Engineer: The target is Tdpoz3 from Araneoidea spiders, possibly just one domain of it: MCISNSVVGEMYKADDLKEDFETLYAEGILSDVKLRTANFTFQAHKNILSVRSPVFRAMFTTEMKEKTQECIDIPDLEDDTLHKMLLYVYTNS

The starting nanobody, numbered sequentially like the target, is: EVQLVESGGGLVQTGDSLRLSCAASGSISSILLMAWFRQAPGKQRELVARVFKSGTIQYADFAKVRFTISRDTAKQTVYLQMSSLRPEDTAVYYCAVERGQERYWGQGTQVTVSS

Backbone model:
């Protein structure tokens, strides 16, 4: 089934994109990786991380295709620092 | 401008419960999240819990079992229910609000748990 013009007219307006990605970060909708600091585990998205971070891109594109790379430990990073980095990654703000 | 007013701190005994409140006012229509942090003497300020505008909640590991964050959207007020308090919970508790990349802090409310 192809997307019709009526479906396109029902999409969110373009000026809401930043808020949409804030929601994506906050809710972890369809997340596929966990980032674990000492005190928190964050839900995140490999495709977003990969396009926004060369470190994550290298990590995910050279990762073995086994089912085990679902959680990445980042013990040296404070949780609040990762929160701010993720907010920047998702919203460019 | 966002103003934050915390209340509910005090001196309590080990094992007691305490409920903190923080009311936000001002330019609050685009708040991303509300949060509680704490800072014990000589330590760094640390996150306790946050609640996003979507309702999603995140807790620090130490807070998961004994603390509950909630909010009243109509009053733009965030609460922290603390149960089974211990002396190590003694700290100044700070309310925070994030609006975009900006974070606003309350004045802090002292919680002291005696043994």
């Amino acid at each position: 089934m192809c997307i019709s013009n009526s479906v396109v007219g029902e999409m969110y307006k373009a000026d809401d994109l930043k808020e949409d990605f804030e929601t994506l970060y906050a809710e972890g909708i369809l997340s596929d990786v966990k980032l674990r600091t000492a005190n928190f585990t964050f839900q995140a998205h490999k495709n977003i991380l990969s396009v926004r971070s060369p470190v994550f891109r290298a990590m995910f594109t050279t990762e073995m295709k086994e089912k085990t790379q679902e959680c990445i430990d980042i013990p040296d990073l404070e949780d609040d620092t990762l929160h701010k980095m993720l907010l920047y990654v998702y919203t460019n703000s | 401008e966002v103003q934050l007013v915390e209340s509910g701190g005090g001196l309590v005994q080990t094992g007691d419960s305490l409920r903190l409140s923080c009311a936000a006012s001002g330019s609050i229509s685009s708040i991303l999240l509300m949060a509680w942090f704490r800072q014990a003497p000589g330590k760094q300020r640390e996150l306790v819990a946050r609640v996003f505008k979507s309702g999603t909640i995140q807790y620090a590991d130490f807070a998961k079992v004994r603390f509950t964050i909630s909010r009243d959207t109509a009053k733009q007020t965030v609460y922290l229910q603390m149960s089974s308090l211990r002396p190590e919970d003694t700290a100044v508790y700070y309310c925070a609000v994030e609006r975009g990349q900006e974070r606003y802090w309350g004045q802090g409310t002292q919680v002291t748990v005696s043994s």

Where is the site?

Analyst: It spans the target's acidic helical stretch from Glu19 to Glu27, a helix bearing Asp80, His83 and Leu87, and a loop bearing Phe40. All structures and binding changes here are computed, not measured.

Engineer: Binder CDR2 residue Arg50 forms a salt bridge with target Asp80 and contacts His83; Thr56 contacts target Ala26. What happens with Arg50Ser/Thr56Met?

Analyst: Predicted binding deteriorates. No reliable pose emerges. Serine may be too short to reach His83, but either mutation could be responsible.

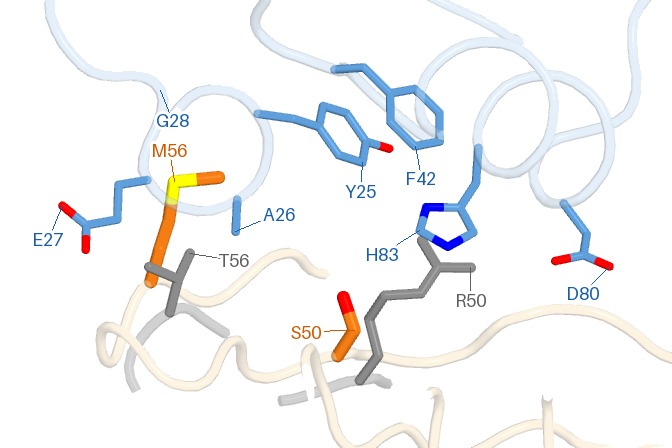
Arg50Ser/Thr56Met near target Ala26, Asp80 and His83, with old side chains gray, new ones orange and target residues blue. Throughout, dashed lines are the polar contacts of just the one model drawn; the text follows the consensus of the predictions, so the two can differ.

Engineer: In CDR1, Leu32 contacts target Glu22 and Leu87. In CDR3, Glu98 hydrogen-bonds to target His83 near the like-charged Asp80. Would skipping Leu32Thr/Glu98Ile mean missing a better binder?

Analyst: No, expected binding declines. The pose is uncertain, perhaps because isoleucine cannot keep that hydrogen bond.

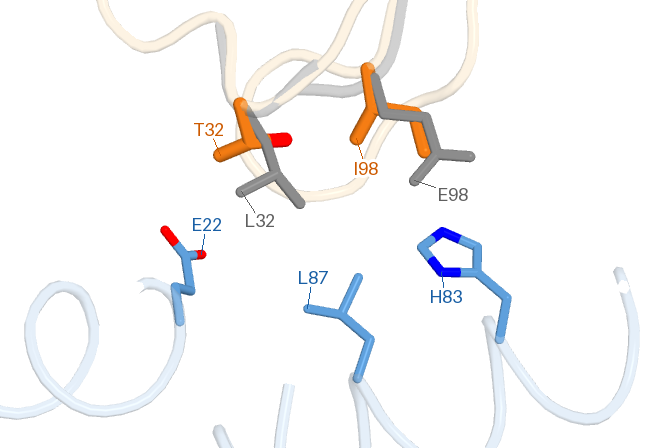
Leu32Thr/Glu98Ile overlaid on the baseline pose, near target Glu22, His83 and Leu87.

Engineer: Leu32 again, plus Ser54, which rests against target Glu27. Is Leu32Gly/Ser54Ala better or worse?

Analyst: Neither, in the model. Both small residues only graze the target, but new hydrogen bonds from binder Thr56 and Gln101 may compensate. The baseline stays.

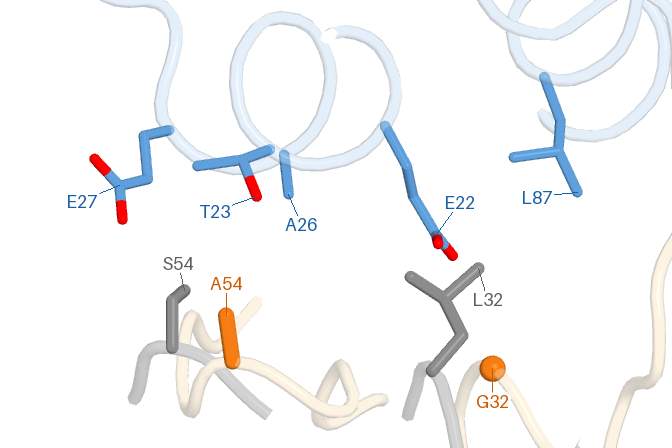
Leu32Gly/Ser54Ala near target Glu22, Thr23 and Glu27.

Engineer: Leu33 brushes target His83, and Gly100 brushes target Glu22 and Leu87. What does Leu33Gly/Gly100Lys do?

Analyst: Binding is predicted to weaken. Without a dependable pose, the cause is unclear.

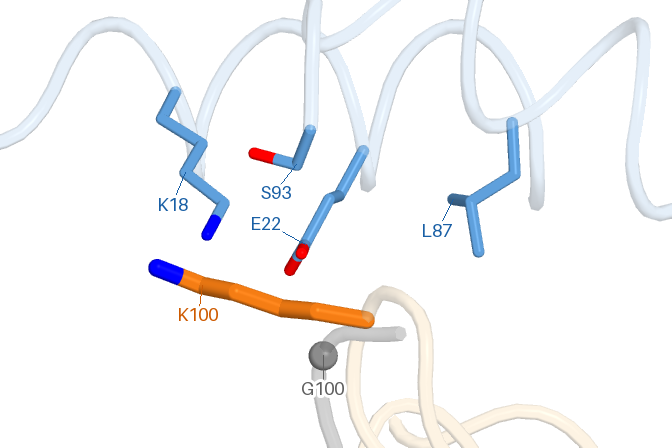
Gly100Lys overlaid on the baseline pose, near target Glu22 and Leu87.

Engineer: Tyr59 lightly touches target Phe40, and Glu98 bonds to target His83. Is Tyr59Met/Glu98Phe worth keeping?

Analyst: No, modelled binding falls. The placement is unreliable, and phenylalanine likewise cannot supply glutamate's hydrogen bond.

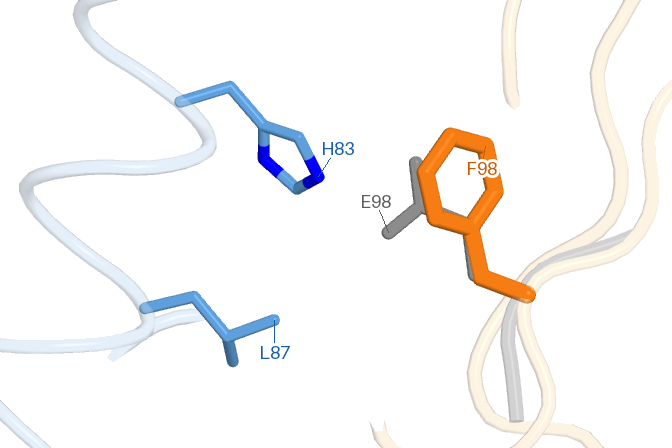
Glu98Phe overlaid on the baseline pose, near target His83 and Leu87.

Engineer: Phe52 lies against target Tyr25 and Ala26. Changing it alongside that same glutamate gives Phe52Arg/Glu98Asn. Better or worse?

Analyst: Worse, by prediction, with no settled pose. Even polar asparagine may be no substitute for Glu98, though Arg52 could simply be too bulky.

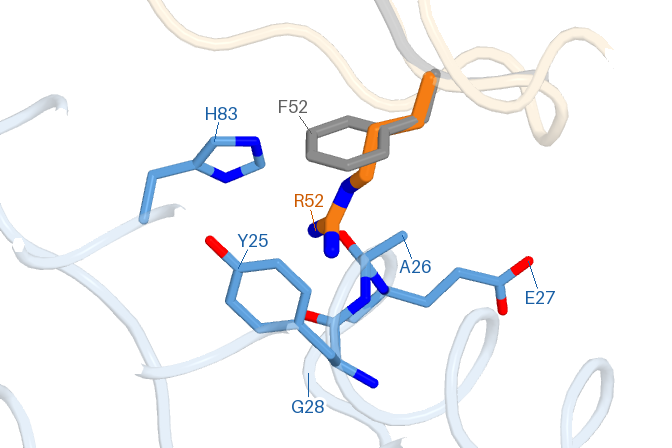
Phe52Arg overlaid on the baseline pose, near target Tyr25 and Ala26.

Engineer: What happens with Phe52Ala/Gly100Asn, replacing that ring and the glycine beside target Glu22?

Analyst: Predicted binding improves greatly, making this the baseline. The pose shifts: Ala52 meets target Glu27, binder Leu32 and Leu33 settle against target Ala26, and binder Arg50 hydrogen-bonds to target Tyr25. Asn100 only skims target Glu19. Removing the ring plausibly allows a closer fit, though neither mutation appears alone.

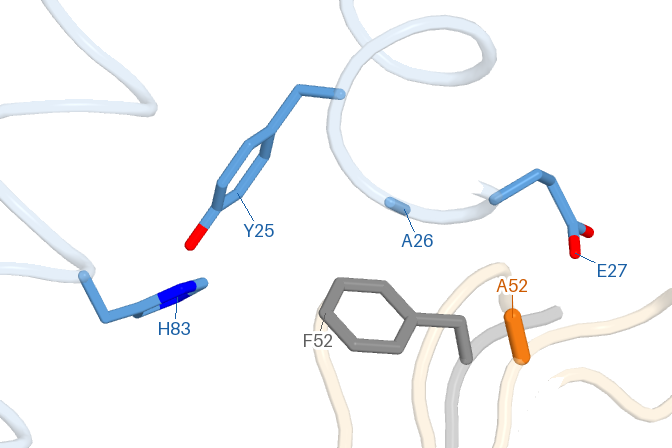
Phe52Ala near target Tyr25, Ala26 and Glu27.

Engineer: Ser30 grazes target Glu19. Gln101 now hydrogen-bonds to target Glu22 and contacts Lys18, Leu87, Thr91 and Ser93. Would I lose anything by dropping Ser30Arg/Gln101Gly?

Analyst: No, computed binding declines. Arg30 gains a salt bridge with target Glu19, but Gly101 keeps only a faint touch on Glu22. That loss probably outweighs the gain.

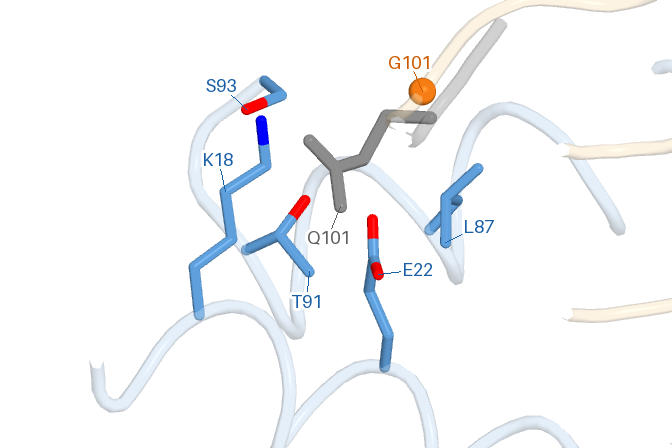
Gln101Gly near target Lys18, Glu22, Leu87, Thr91 and Ser93.

Engineer: Gln58 packs against target Phe40, which Tyr59 brushes. Does Gln58Lys/Tyr59Leu help or hurt?

Analyst: It is predicted to hurt badly. No credible pose remains. A charge beside Phe40 may be unwelcome, or Tyr59 may support the nanobody's own structure.

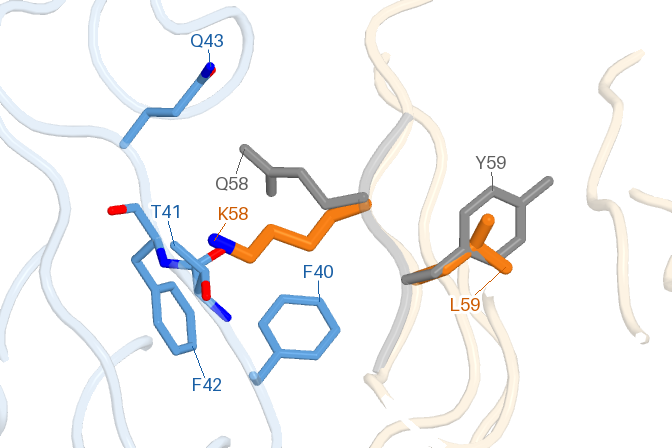
Gln58Lys/Tyr59Leu overlaid on the baseline pose, near target Phe40 and Phe42.

Engineer: Leu32 contacts target Glu22 and Ala26. Arg50 hydrogen-bonds to target Tyr25 and His83 and contacts Phe40 and Phe42. What about Leu32Trp/Arg50Phe?

Analyst: Expected binding deteriorates sharply. Trp32 reaches more of the target, but Phe50 retains only Phe40, and binder Ala52 and Ser54 lose contacts with target Glu27. The rings may wedge CDR2 out of position.

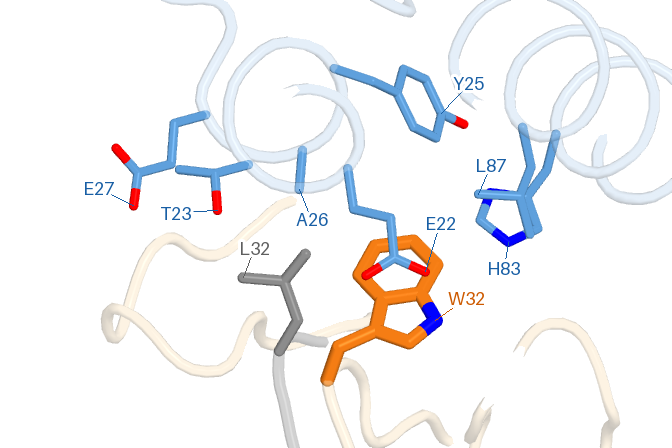
Leu32Trp near target Glu22, Tyr25, Ala26 and Leu87.

Engineer: Ser30 skims target Glu19, while Ser54 bonds to target Glu27 through backbone and side chain. Should I keep Ser30Asn/Ser54Arg?

Analyst: No need; predicted binding is about the same. Asn30 remains peripheral. Arg54 contacts target Thr23 and Glu27 and preserves the backbone bond, which may matter more than the side chain.

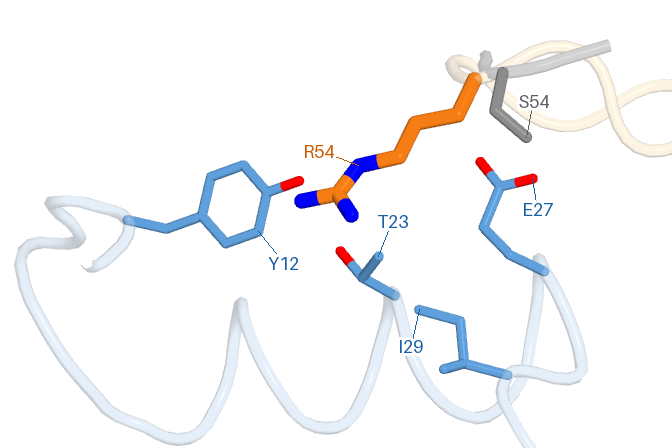
Ser54Arg near target Thr23 and Glu27.

Engineer: Arg50 bonds to target Tyr25 and His83, and Asn100 grazes target Glu19. Is Arg50Met/Asn100Arg better or worse?

Analyst: Better in the model, so it becomes the baseline. Met50 lies against target His83, and Arg100 forms a salt bridge with target Glu19. Flexible methionine plausibly suits the aromatic surroundings, while arginine complements the acidic helix. Their shares cannot be separated.

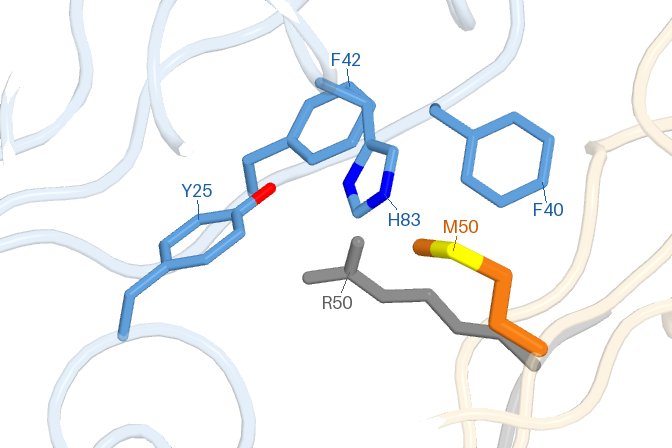
Arg50Met near target Tyr25, Phe40, Phe42 and His83.

Engineer: Ser30 still skims target Glu19, and Leu32 contacts target Glu22, Thr23 and Ala26. What happens with Ser30Arg/Leu32Thr?

Analyst: Predicted binding improves, and both mutations join the baseline. Thr32 hydrogen-bonds to target Glu22, and binder Gln101 gains a bond to target Glu19, which Arg30 hardly touches. A small hydroxyl-bearing residue seems suited to this acidic surface. Thr32's earlier setback may reflect its Ile98 partner or the earlier pose.

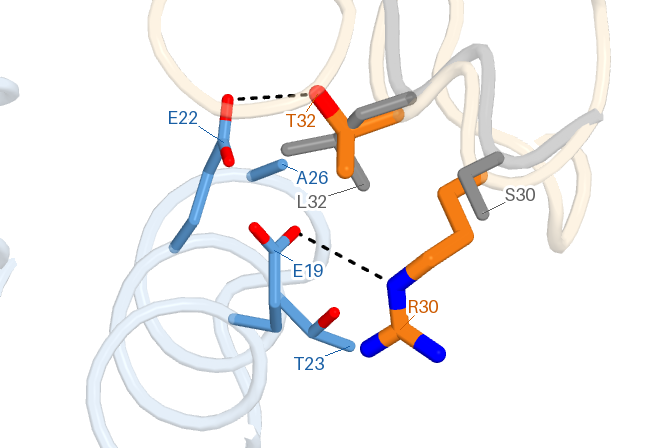
Ser30Arg/Leu32Thr near target Glu19, Glu22 and Ala26.

Engineer: Gln58 contacts target Phe40, and Gln101 bonds to target Glu19 and Glu22. Would omitting Gln58Trp/Gln101Gly cost me a better binder?

Analyst: No, computed binding drops steeply. Trp58 adds contact with target Ala26, but Gly101 loses its hydrogen bonds, and binder Lys53 and Ser54 lose their backbone bonds to target Glu27. Both CDR2 and CDR3 appear loosened.

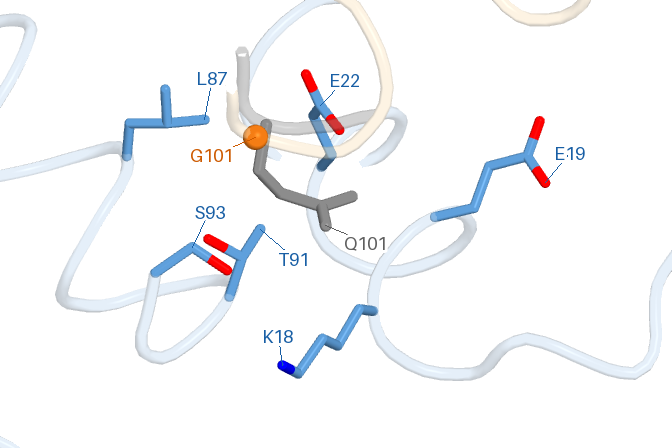
Gln101Gly near target Glu19, Glu22, Leu87 and Ser93.

Engineer: Arg100 pairs with target Glu19, next to Gln101's hydrogen bonds. Is Arg100Asn/Gln101Gly better or worse?

Analyst: Worse, the model suggests. Backbone bonds to target Lys18 and Glu22 apparently cannot replace the salt bridge and glutamine's reach.

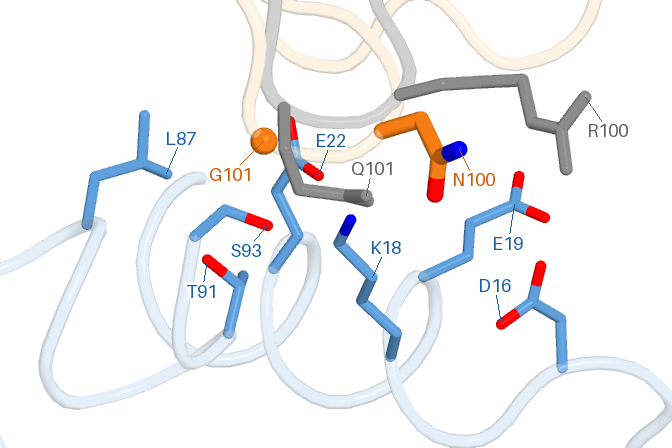
Arg100Asn/Gln101Gly near target Lys18, Glu19 and Glu22.

Engineer: Leu33 contacts target Ala26. Arg103 forms a salt bridge with target Asp80, near the like-charged Lys84. What does Leu33His/Arg103Leu do?

Analyst: Predicted binding falls heavily, with no trustworthy pose. Losing the salt bridge or putting a polar ring against Ala26 could each explain it.

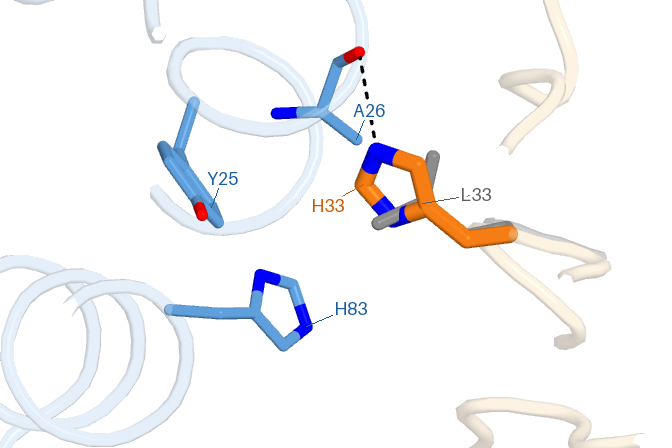
Leu33His overlaid on the baseline pose, near target Tyr25, Ala26 and His83.

Engineer: Leu33Phe/Gln101Gly changes that leucine and the glutamine bonded to target Glu19 and Glu22. Is it one to keep?

Analyst: No, expected binding is far weaker. Phe33 adds contacts with target Tyr25 and His83, yet CDR2's backbone bonds to target Glu27 vanish, and Gly101 only brushes target Ser93. Extra bulk may again displace CDR2.

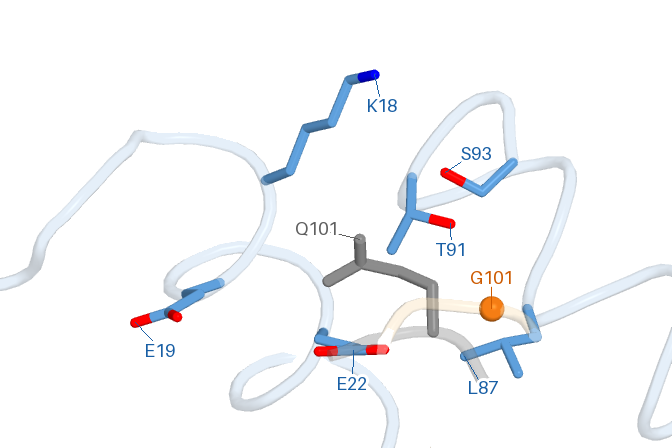
Gln101Gly near target Glu19, Glu22 and Ser93.

Engineer: Thr32 and Gln101 both hydrogen-bond to target Glu22. Does Thr32Leu/Gln101Gly bind better or worse?

Analyst: Worse, as modelled. Leu32 contacts target Glu22 and Ala26, but neither new residue hydrogen-bonds to the glutamate, which probably explains the decline.

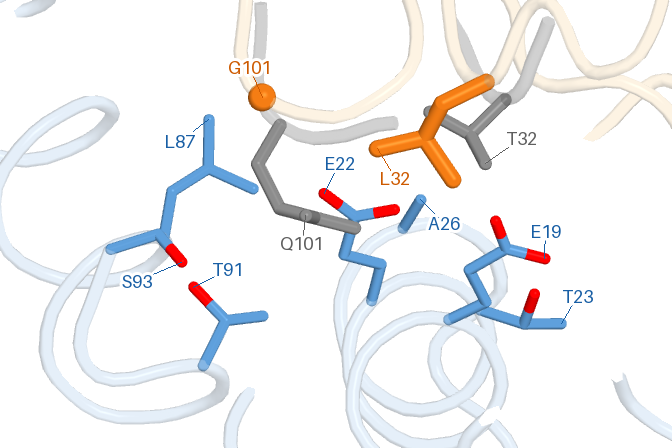
Thr32Leu/Gln101Gly near target Glu19, Glu22 and Ala26.

Engineer: Which design comes out best overall?

Analyst: Ser30Arg/Leu32Thr/Arg50Met/Phe52Ala/Gly100Arg, predicted to bind far better than the start, with a confidently modelled interface: EVQLVESGGGLVQTGDSLRLSCAASGSISRITLMAWFRQAPGKQRELVAMVAKSGTIQYADFAKVRFTISRDTAKQTVYLQMSSLRPEDTAVYYCAVERRQERYWGQGTQVTVSS

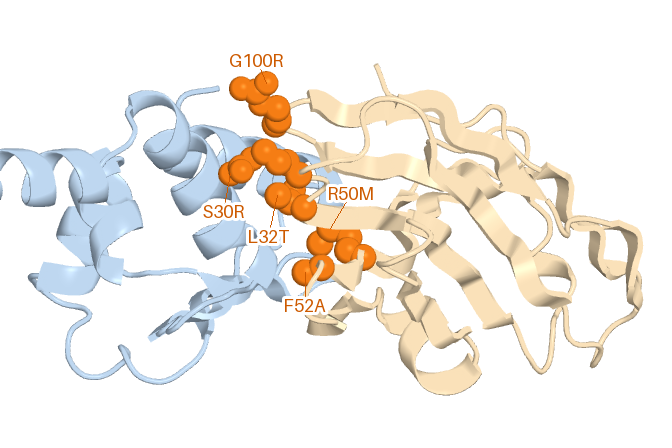
The final complex, target pale blue and binder pale orange, with side chains differing from the start as orange spheres.

Engineer: What does this target want from a binder?

Analyst: The predictions favor polar partners for its acidic helix: binder Arg100 for target Glu19, Thr32 for Glu22, and Gln101 for both. They favor small Ala52, with the neighboring binder backbone bonded to target Glu27, moderate-sized Leu33 against target Ala26, and flexible Met50 against target Phe42 and His83. The best design also keeps binder Gln58 on target Phe40, Glu98 bonded to target His83, and Arg103 paired with target Asp80. Binder positions 30 and 54 seem more tolerant.

They disfavor glycine at binder position 101, replacing Glu98, and bulky rings at 32, 33, 50 or 58, where extra contacts repeatedly come at the expense of CDR2's hold on target Glu27. Every design pairs two mutations, so these individual preferences remain inferences.